SufC is the ATPase of the Suf machinery, which assembles iron-sulfur clusters. The site considered here is a patch of its helices and loops where hydrophobic side chains lie alongside several glutamates, and the binder is a 63-residue minibinder with three helices. All structures and outcomes below are computed predictions rather than measurements, and real binding may differ.

Target sequence: MQLDIIKKMLKVKDLRVSAEDKDILKGINLEIKSGEVHCIMGPNGAGKSTLVNSLMGHPSYEVLSGEVSLNDSNLLELEPFERSLEGVFLAFQYPREIAGVTLFNFLLAAYNEHMFHQDQDYRRMKAFKFRKFIKPYLLDLKVPEDFLERYLNHGFSGGEKKKIEILQLKLFNPKIALLDETDSGLDVDALKVVSQGINDFKSKENAILIVTHYQRILDHVKPDFVHVMKDGKIVKSGDYKFAQELEQKGFEWITE

Starting binder: MTRRELLKEMRRIWLRRKREGDTDQEALQAEFERLIEEGNPSPKDARPAKKDMIYLLLHFPLQ

Predicted complex (target, then binder):
């Protein structure tokens, strides 16, 4: 029974999505098995971020048709937080004006909710114990402990935000991590943090979907499958041999 | 109001503010909090609805 979880993780069938009365995803088919790292590439406007956000239930996107399942769960029936509890990870954004929430209090609350969802007999970890519990994660990521006291709406650099994304990933240990890296390819430090975090998180029990338009990530992360998107569709897919070809040539020879 | 009804209204509020070009996250949070208070949910519905609210605010800001 436990081994059946390893076979299939995410299945997307003929997914069609619109925003602002415009069709953005025009029939996406994608299957990600446990243990696999998939990378989606393509030009800006291809629909990469829309795919990730639609899988997570972003309010801007209306699912017109298709199917999305995580193992046996129909994700389209679930609200965003429920998808998170079922094991779909998307990092939080840094809104300027959510006052009063520190990184520590967010992580403590979220960790306790994930653990309680998994085990109804789980007793919520109190702040003192959680602070001790989280220290090895901070040391491993070279995140200063004083980051815990910062408010989420204040003052993390791009590289610091990426370290916090990986911290969340390791703490919550999701079934599938959705990593939208469309804005990180120009920041060498952010790319290294994300790549190291992906390689550390990768296991036979989880799956990773990365979306980016920078083929340079392929130098650092070796995906099992790569997919090229254009105009809301996956136009070509391949295994690691194709990934090597994209690393050398980029993807413009496919999308142009 | 139930948790499901509250979240449906939160989505409506979010979309309305987005269409109006409103990027004021504090005002969005205040409107969500007022919705929950005025909806008078049982504790069984209120607690998860507040978590749904925080999730939306952090992962899908108006920008």
């Amino acid at each position: 029974m436990q081994l059946d979880i390893i076979k299939k993780m995410l299945k997307v069938k003929d997914l069609r999505v619109s925003a602002e009365d415009k069709d953005i995803l025009k029939g996406i088919n994608l299957e990600i098995k446990s243990g696999e790292v998939h990378c989606i590439m393509g030009p800006n406007g291809a629909g990469k971020s829309t795919l990730v956000n639609s899988l997570m239930g972003h309010p801007s996107y209306e699912v017109l048709s298709g199917e999305v399942s995580l193992n046996d769960s129909n994700l389209l029936e679930l609200e965003p937080f429920e998808r998170s509890l079922e094991g779909v990870f998307l990092a939080f954004q840094y809104p300027r004006e959510i006052a009063g929430v520190t990184l520590f209090n967010f992580l403590l609350a979220a960790y306790n909710e994930h653990m309680f969802h998994q085990d109804q007999d789980y007793r919520r970890m109190k702040a003192f114990k959680f602070r001790k519990f989280i220290k090895p994660y901070l040391l491993d990521l070279k995140v200063p402990e004083d980051f815990l006291e910062r408010y989420l709406n204040h003052g993390f650099s791009g590289g610091e935000k990426k370290k916090i994304e990986i911290l969340q990933l390791k703490l919550f240990n999701p079934k599938i991590a959705l990593l939208d890296e469309t804005d990180s390819g120009l920041d060498v430090d952010a790319l290294k943090v994300v790549s190291q975090g992906i390689n550390d998180f990768k296991s036979k029990e989880n799956a990773i979907l990365i979306v980016t338009h920078y083929q340079r990530i392929l130098d650092h992360v070796k995906p099992d499958f790569v997919h090229v998107m254009k105009d809301g569709k996956i136009v070509k897919s391949g295994d690691y041999k194709f990934a090597q070809e994209l690393e050398q040539k980029g993807f413009e020879w496919i999308t142009e | 109001m139930t948790r499901r009804e509250l979240l449906k209204e939160m989505r409506r509020i979010w979309l309305r503010r987005k269409r109006e070009g409103d990027t004021d996250q504090e005002a969005l949070q205040a409107e969500f909090e007022r919705l929950i208070e005025e909806g008078n949910p049982s504790p069984k519905d209120a607690r998860p609805a507040k978590k749904d609210m925080i999730y939306l605010l952090l992962h899908f800001p108006l920008q």

Each design is built on the current lead, the best-ranked sequence so far, beginning with the starting binder. Replacements are always in the binder.

The first design puts tyrosine in place of Gln25 and glutamine in place of Tyr55, and it ranks worse. Originally, Gln25 in helix 2 touches the target's Pro95, while Tyr55 in helix 3 lies against target Met56, Pro80, Phe81 and Ser84. Losing that ring may be costly, but the new complex cannot be placed reliably, and neither replacement can be singled out.

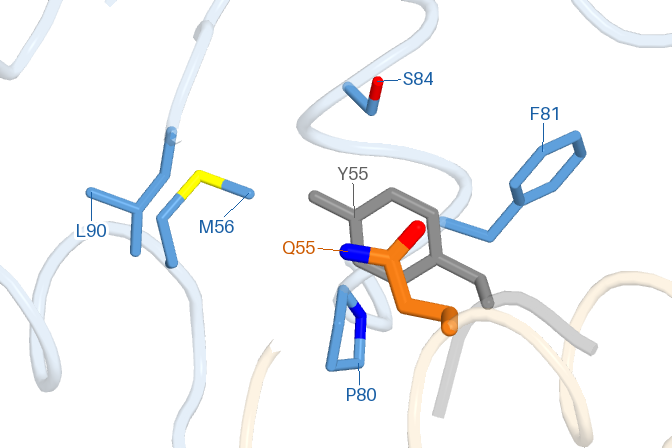
Glutamine in place of Tyr55 near target Met56, Pro80 and Phe81, with the old side chain gray, the new one orange and target residues blue. Each close-up shows one of several predicted models, with close polar atoms joined by dashes; some don't hold up in repeat predictions, and the text doesn't count them.

Next come alanine in place of Leu15, aspartate in place of Glu26 and leucine in place of His59, and the ranking is about the same. Leu59 gains hydrophobic contact with target Met56 and Leu90. Meanwhile, position 26 lets go of target Glu97, and position 15 loses an already faint contact. Gains and losses may cancel, and nothing is kept.

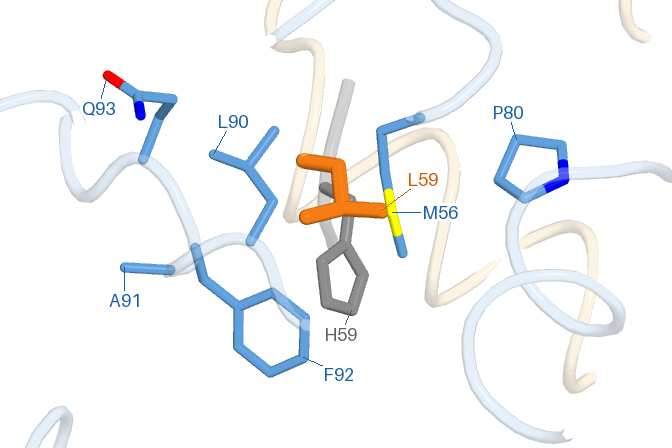
Leucine in place of His59, with target Met56, Leu90 and Phe92.

With tyrosine in place of Leu57, the design ranks lower. The helix 3 leucine rests against target Ile98, which the tyrosine only grazes, and binder Trp14, Gln25 and Tyr55 also lose contacts. A bulky, rigid ring seems a poor fit here.

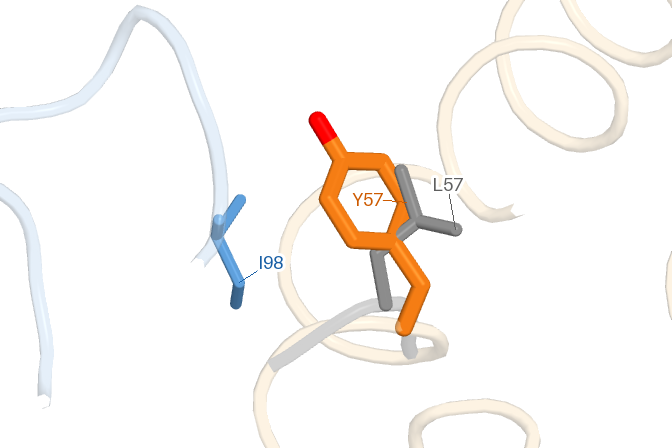
Tyrosine in place of Leu57, beside target Ile98.

Leucine in place of His59, now alone, ranks better and becomes the current lead. At the end of helix 3, histidine touches target Phe92 and hydrogen-bonds to the backbone of target Leu90. Leucine gives up that bond but nestles against both residues and target Met56, so matching these greasy neighbors appears to be worth more. Its two earlier companions evidently offset the benefit.

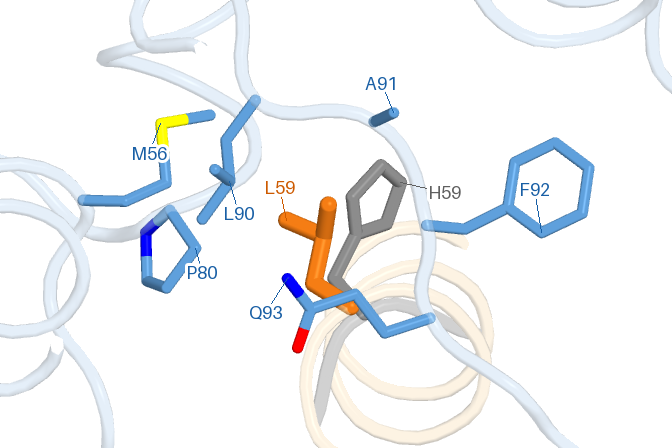
Leucine in place of His59, among target Met56, Leu90, Ala91 and Phe92.

A design with leucine in place of Gln25, glutamine in place of Lys51 and leucine in place of Tyr55 ranks worse. Position 25 has no stable partner before or after, and Gln51 keeps target Phe81 while adding Ala110. Leu55 also keeps target Phe81, trading Ser84 for Pro80. Both designs lacking Tyr55 have fared worse, which suggests its broad ring matters.

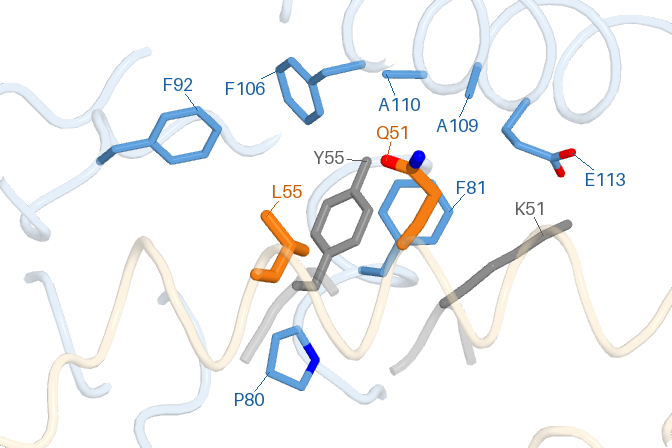
Glutamine in place of Lys51 and leucine in place of Tyr55, with target Pro80, Phe81 and Ala110.

Methionine in place of Leu57 leaves the ranking essentially unchanged and is not kept. In this lead, neither side chain engages the target consistently. Flexible methionine may be easier to accommodate than tyrosine, but it adds no contact.

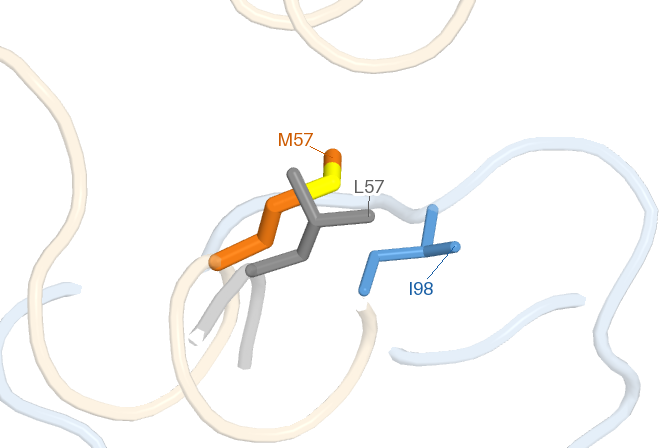
Methionine in place of Leu57, beside target Ile98.

With asparagine in place of Asp22, leucine in place of Gln25 and glutamine in place of Lys51, the modelled interface improves, and all three carry forward. Loop position 22 has no lasting contact either way, but Leu25 now reaches target Arg96. Where Lys51 meets only target Phe81, Gln51 also meets Phe106, Ala109 and Ala110. The credit cannot be divided, although this result strengthens the suspicion that losing Tyr55 hurt the earlier design containing Leu25 and Gln51.

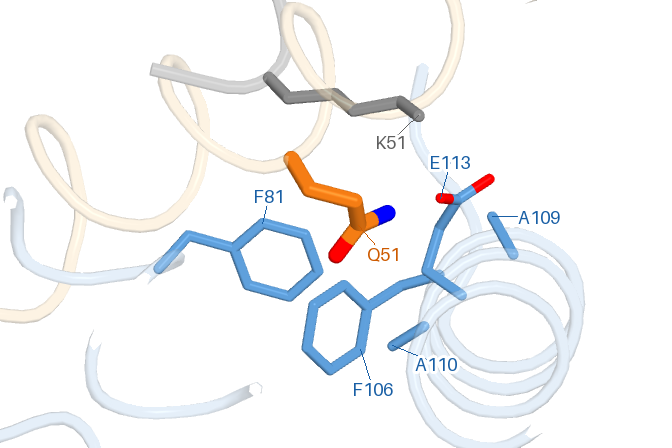
Glutamine in place of Lys51, with target Phe81, Phe106, Ala109 and Ala110.

Leucine in place of Gln29, glutamate in place of Asp52 and alanine in place of Leu58 together rank far worse. Ala58 retains the backbone hydrogen bond to target Gln93 and contact with Phe92, but no longer reaches target Ile98 or Leu152. Leu29 cannot make glutamine's hydrogen bond to the backbone of target Ala99, and Glu52 brings negative charge close to target Glu79. Any of these could contribute.

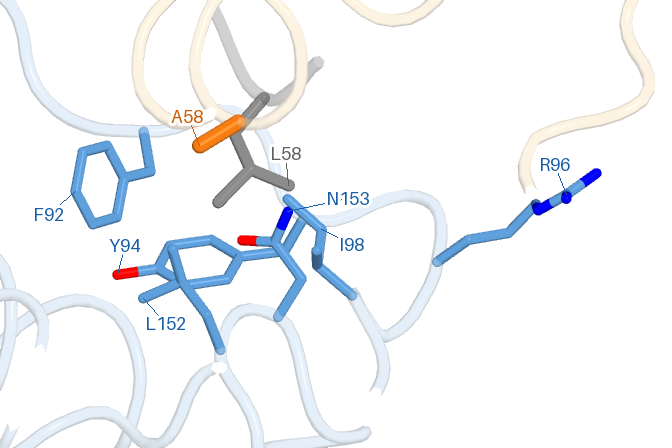
Alanine in place of Leu58, with target Phe92, Ile98 and Leu152.

Combining alanine in place of Leu7 with glutamine in place of Pro48 ranks higher, giving a new lead. In helix 1, the smaller Ala7 keeps target Glu79 and adds Phe81, while nearby binder Arg3 gains a salt bridge to target Glu113. Gln48 hydrogen-bonds to that same glutamate, which proline merely touches. A closer fit of helix 1 and a more regular helix 3 without proline are both plausible reasons.

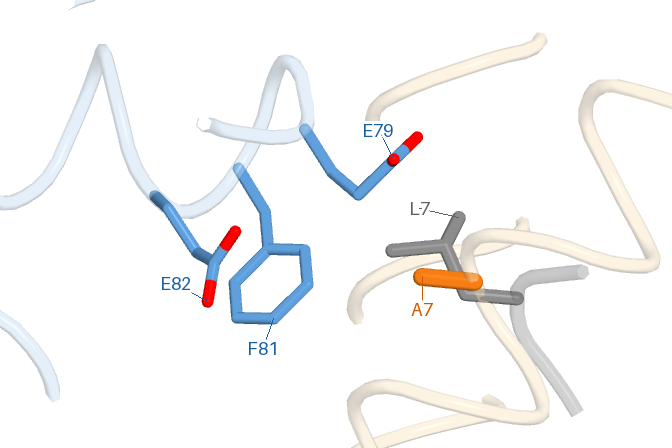
Alanine in place of Leu7, with target Glu79, Phe81 and Glu82.

With glutamine in place of Leu15, lysine in place of Asp52 and tyrosine in place of Leu59, the modelled interface deteriorates sharply. Gln15 gains a hydrogen bond to the backbone of target Pro59, and Lys52 a salt bridge to target Glu82. However, Tyr59 leaves target Met56 and Leu90 for His58, Pro59 and Pro80, and the binder shifts. The ring may be too large for the space leucine fills, outweighing the new polar bonds.

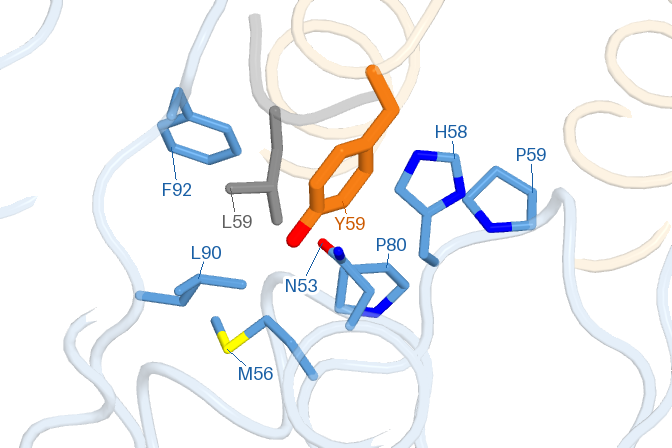
Tyrosine in place of Leu59, with target Met56, His58, Pro59, Pro80 and Leu90.

Another design has alanine in place of Arg4, isoleucine in place of Leu25 and isoleucine in place of Pro61, and it ranks far lower. Ala4 forfeits a salt bridge to target Glu82 and a hydrogen bond to the backbone of Glu77. Ile25 loses target Pro95, Glu97 and Ile98, which leucine touches in the current lead. Loop position 61 moves from target Gln93 and Pro95 to Tyr94 and Arg96. With the whole binder repositioned, the cause cannot be assigned to one replacement.

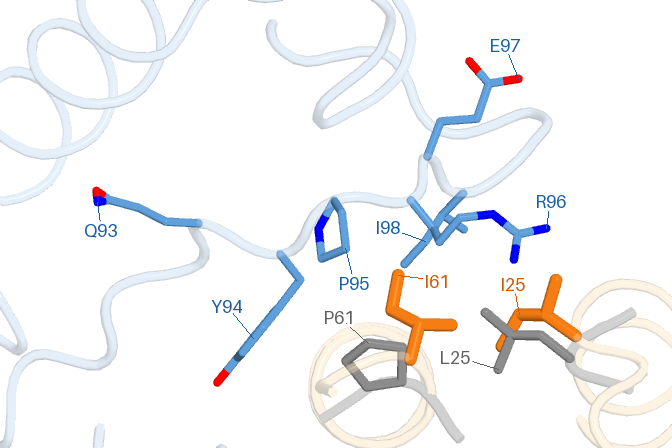
Isoleucine in place of both Pro61 and Leu25, along the target stretch from Gln93 to Ile98.

Histidine in place of Arg3 with asparagine in place of Phe60 ranks worse. His3 loses arginine's contact with target Phe81 and its salt bridge to Glu113. In the binder's terminal loop, Phe60 spans target Asn53, Met56, His58, Pro59 and Leu90, whereas the small, polar Asn60 touches only target Arg96. The binder settles differently, probably because two anchors go at once.

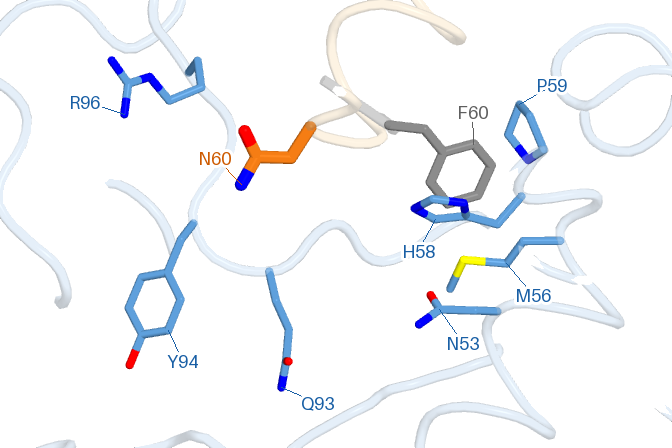
Asparagine in place of Phe60, with target Asn53, Met56, His58, Pro59 and Arg96.

Tyrosine in place of Arg11 ranks lower. This helix 1 arginine lies against target Pro59 and forms a salt bridge with target Glu79. Tyrosine touches both, plus target Pro80, but carries no charge. The extra surface contact apparently does not repay the lost ion pair.

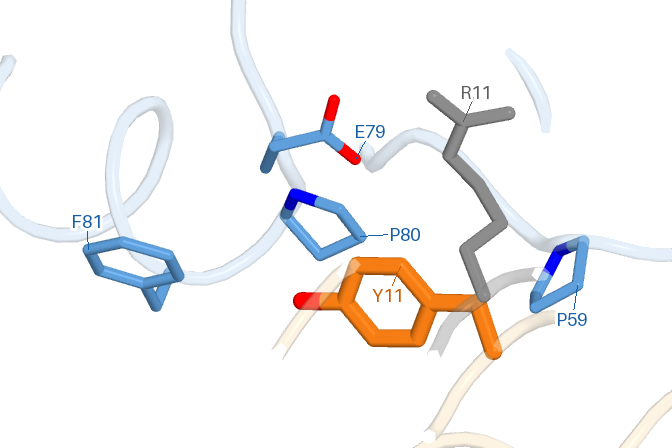
Tyrosine in place of Arg11, with target Pro59, Glu79 and Pro80.

Glutamate in place of Lys44 makes little difference to the ranking, so the current lead stands. The helix 3 lysine only brushes target Phe116. Glutamate forms a salt bridge with target Arg124 but also approaches target Glu113, so attraction and repulsion may balance.

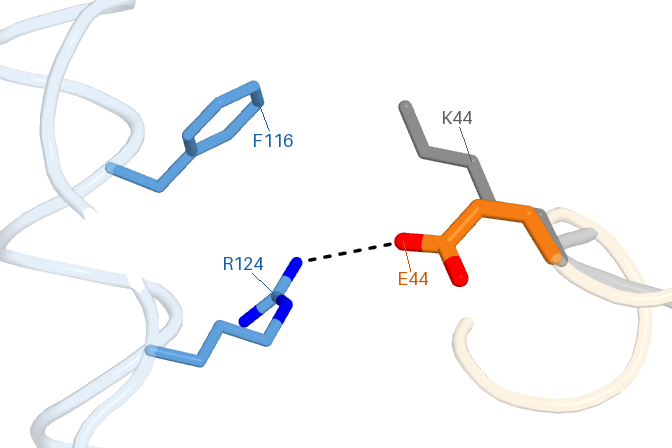
Glutamate in place of Lys44, with target Phe116 and Arg124.

With proline in place of Leu59, the design ranks far worse. Leucine's fit against target Met56, Leu90 and Phe92 dwindles to glancing contacts along the target loop from Leu90 to Gln93. Proline has less reach and no backbone NH, so it probably underfills the site and may distort the end of helix 3.

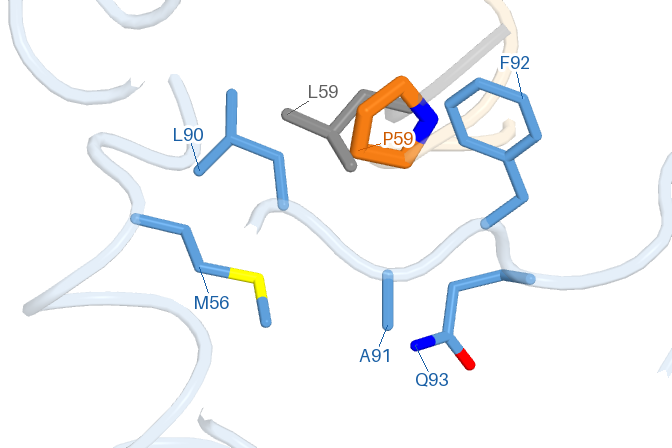
Proline in place of Leu59, with target Met56, Leu90, Phe92 and Gln93.

Alanine in place of Ile54 ranks about level with the current lead and is not adopted. Both side chains touch target Val101 from helix 3, and contacts elsewhere show a mix of gains and losses. Isoleucine's extra bulk appears dispensable.

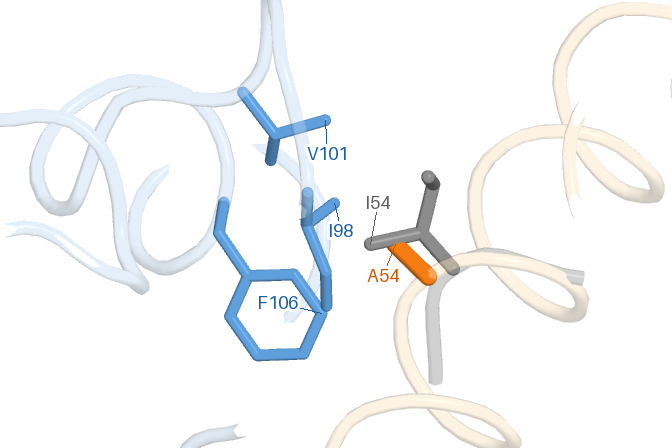
Alanine in place of Ile54, with target Ile98, Val101 and Phe106.

Arginine in place of Gln29 ranks better and is kept. In the current lead, this helix 2 glutamine only skims target Glu97 and Ile98. Arginine lies along target Ile98 and hydrogen-bonds to the backbone of Ala99, while binder Leu58 gains contact with target Pro95 and Ile98. A long hydrocarbon stem ending in hydrogen-bond donors seems well suited to this loop.

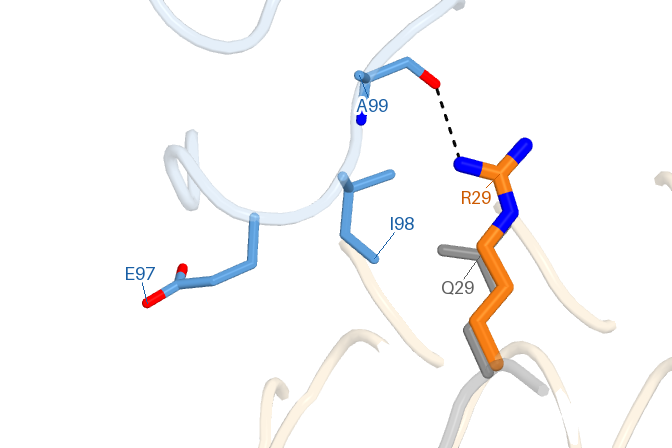
Arginine in place of Gln29, with target Glu97, Ile98 and Ala99.

That design is the best overall, ranking far better than the start, and its interface is predicted with confidence. It carries Ala7, Asn22, Leu25, Arg29, Gln48, Gln51 and Leu59.

Final binder: MTRRELAKEMRRIWLRRKREGNTDLEALRAEFERLIEEGNPSPKDARQAKQDMIYLLLLFPLQ

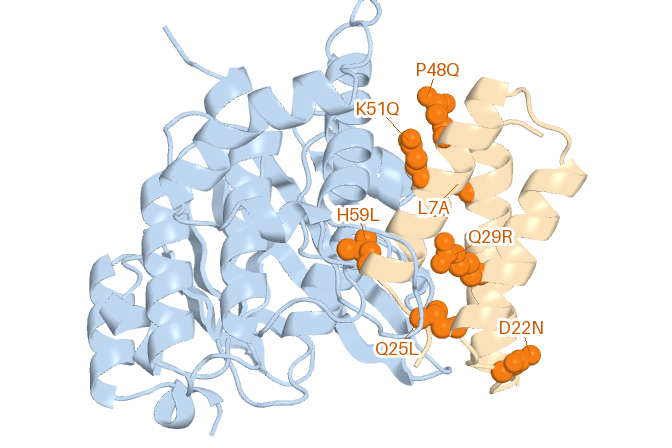
The whole final complex, with the target pale blue, the binder pale orange and side chains that differ from the start as orange spheres.

Against SufC, the predictions favor a hydrophobic anchor at the end of helix 3 and in the following loop. Binder position 59 gives the clearest evidence, preferring leucine against target Met56 and Leu90. Binder Tyr55, Leu58, Phe60 and Pro61 cover the neighboring surface and look worth keeping, although each was replaced only in combination with others.

Around that anchor, the predictions favor arginine at binder position 11, and probably at 3 and 4, to pair with target Glu79, Glu113 and Glu82 respectively. They also favor arginine at position 29 to reach the backbone of target Ala99. The binder's small Ala7, nonpolar Leu25 and neutral, polar Gln48 and Gln51 are supported as parts of groups, while positions 44 and 54 tolerate the replacements tried. The choices to avoid in the binder are proline and probably tyrosine at 59, tyrosine at 11 or 57, and combinations that shrink the large hydrophobic anchors or remove the arginines facing the target's glutamates.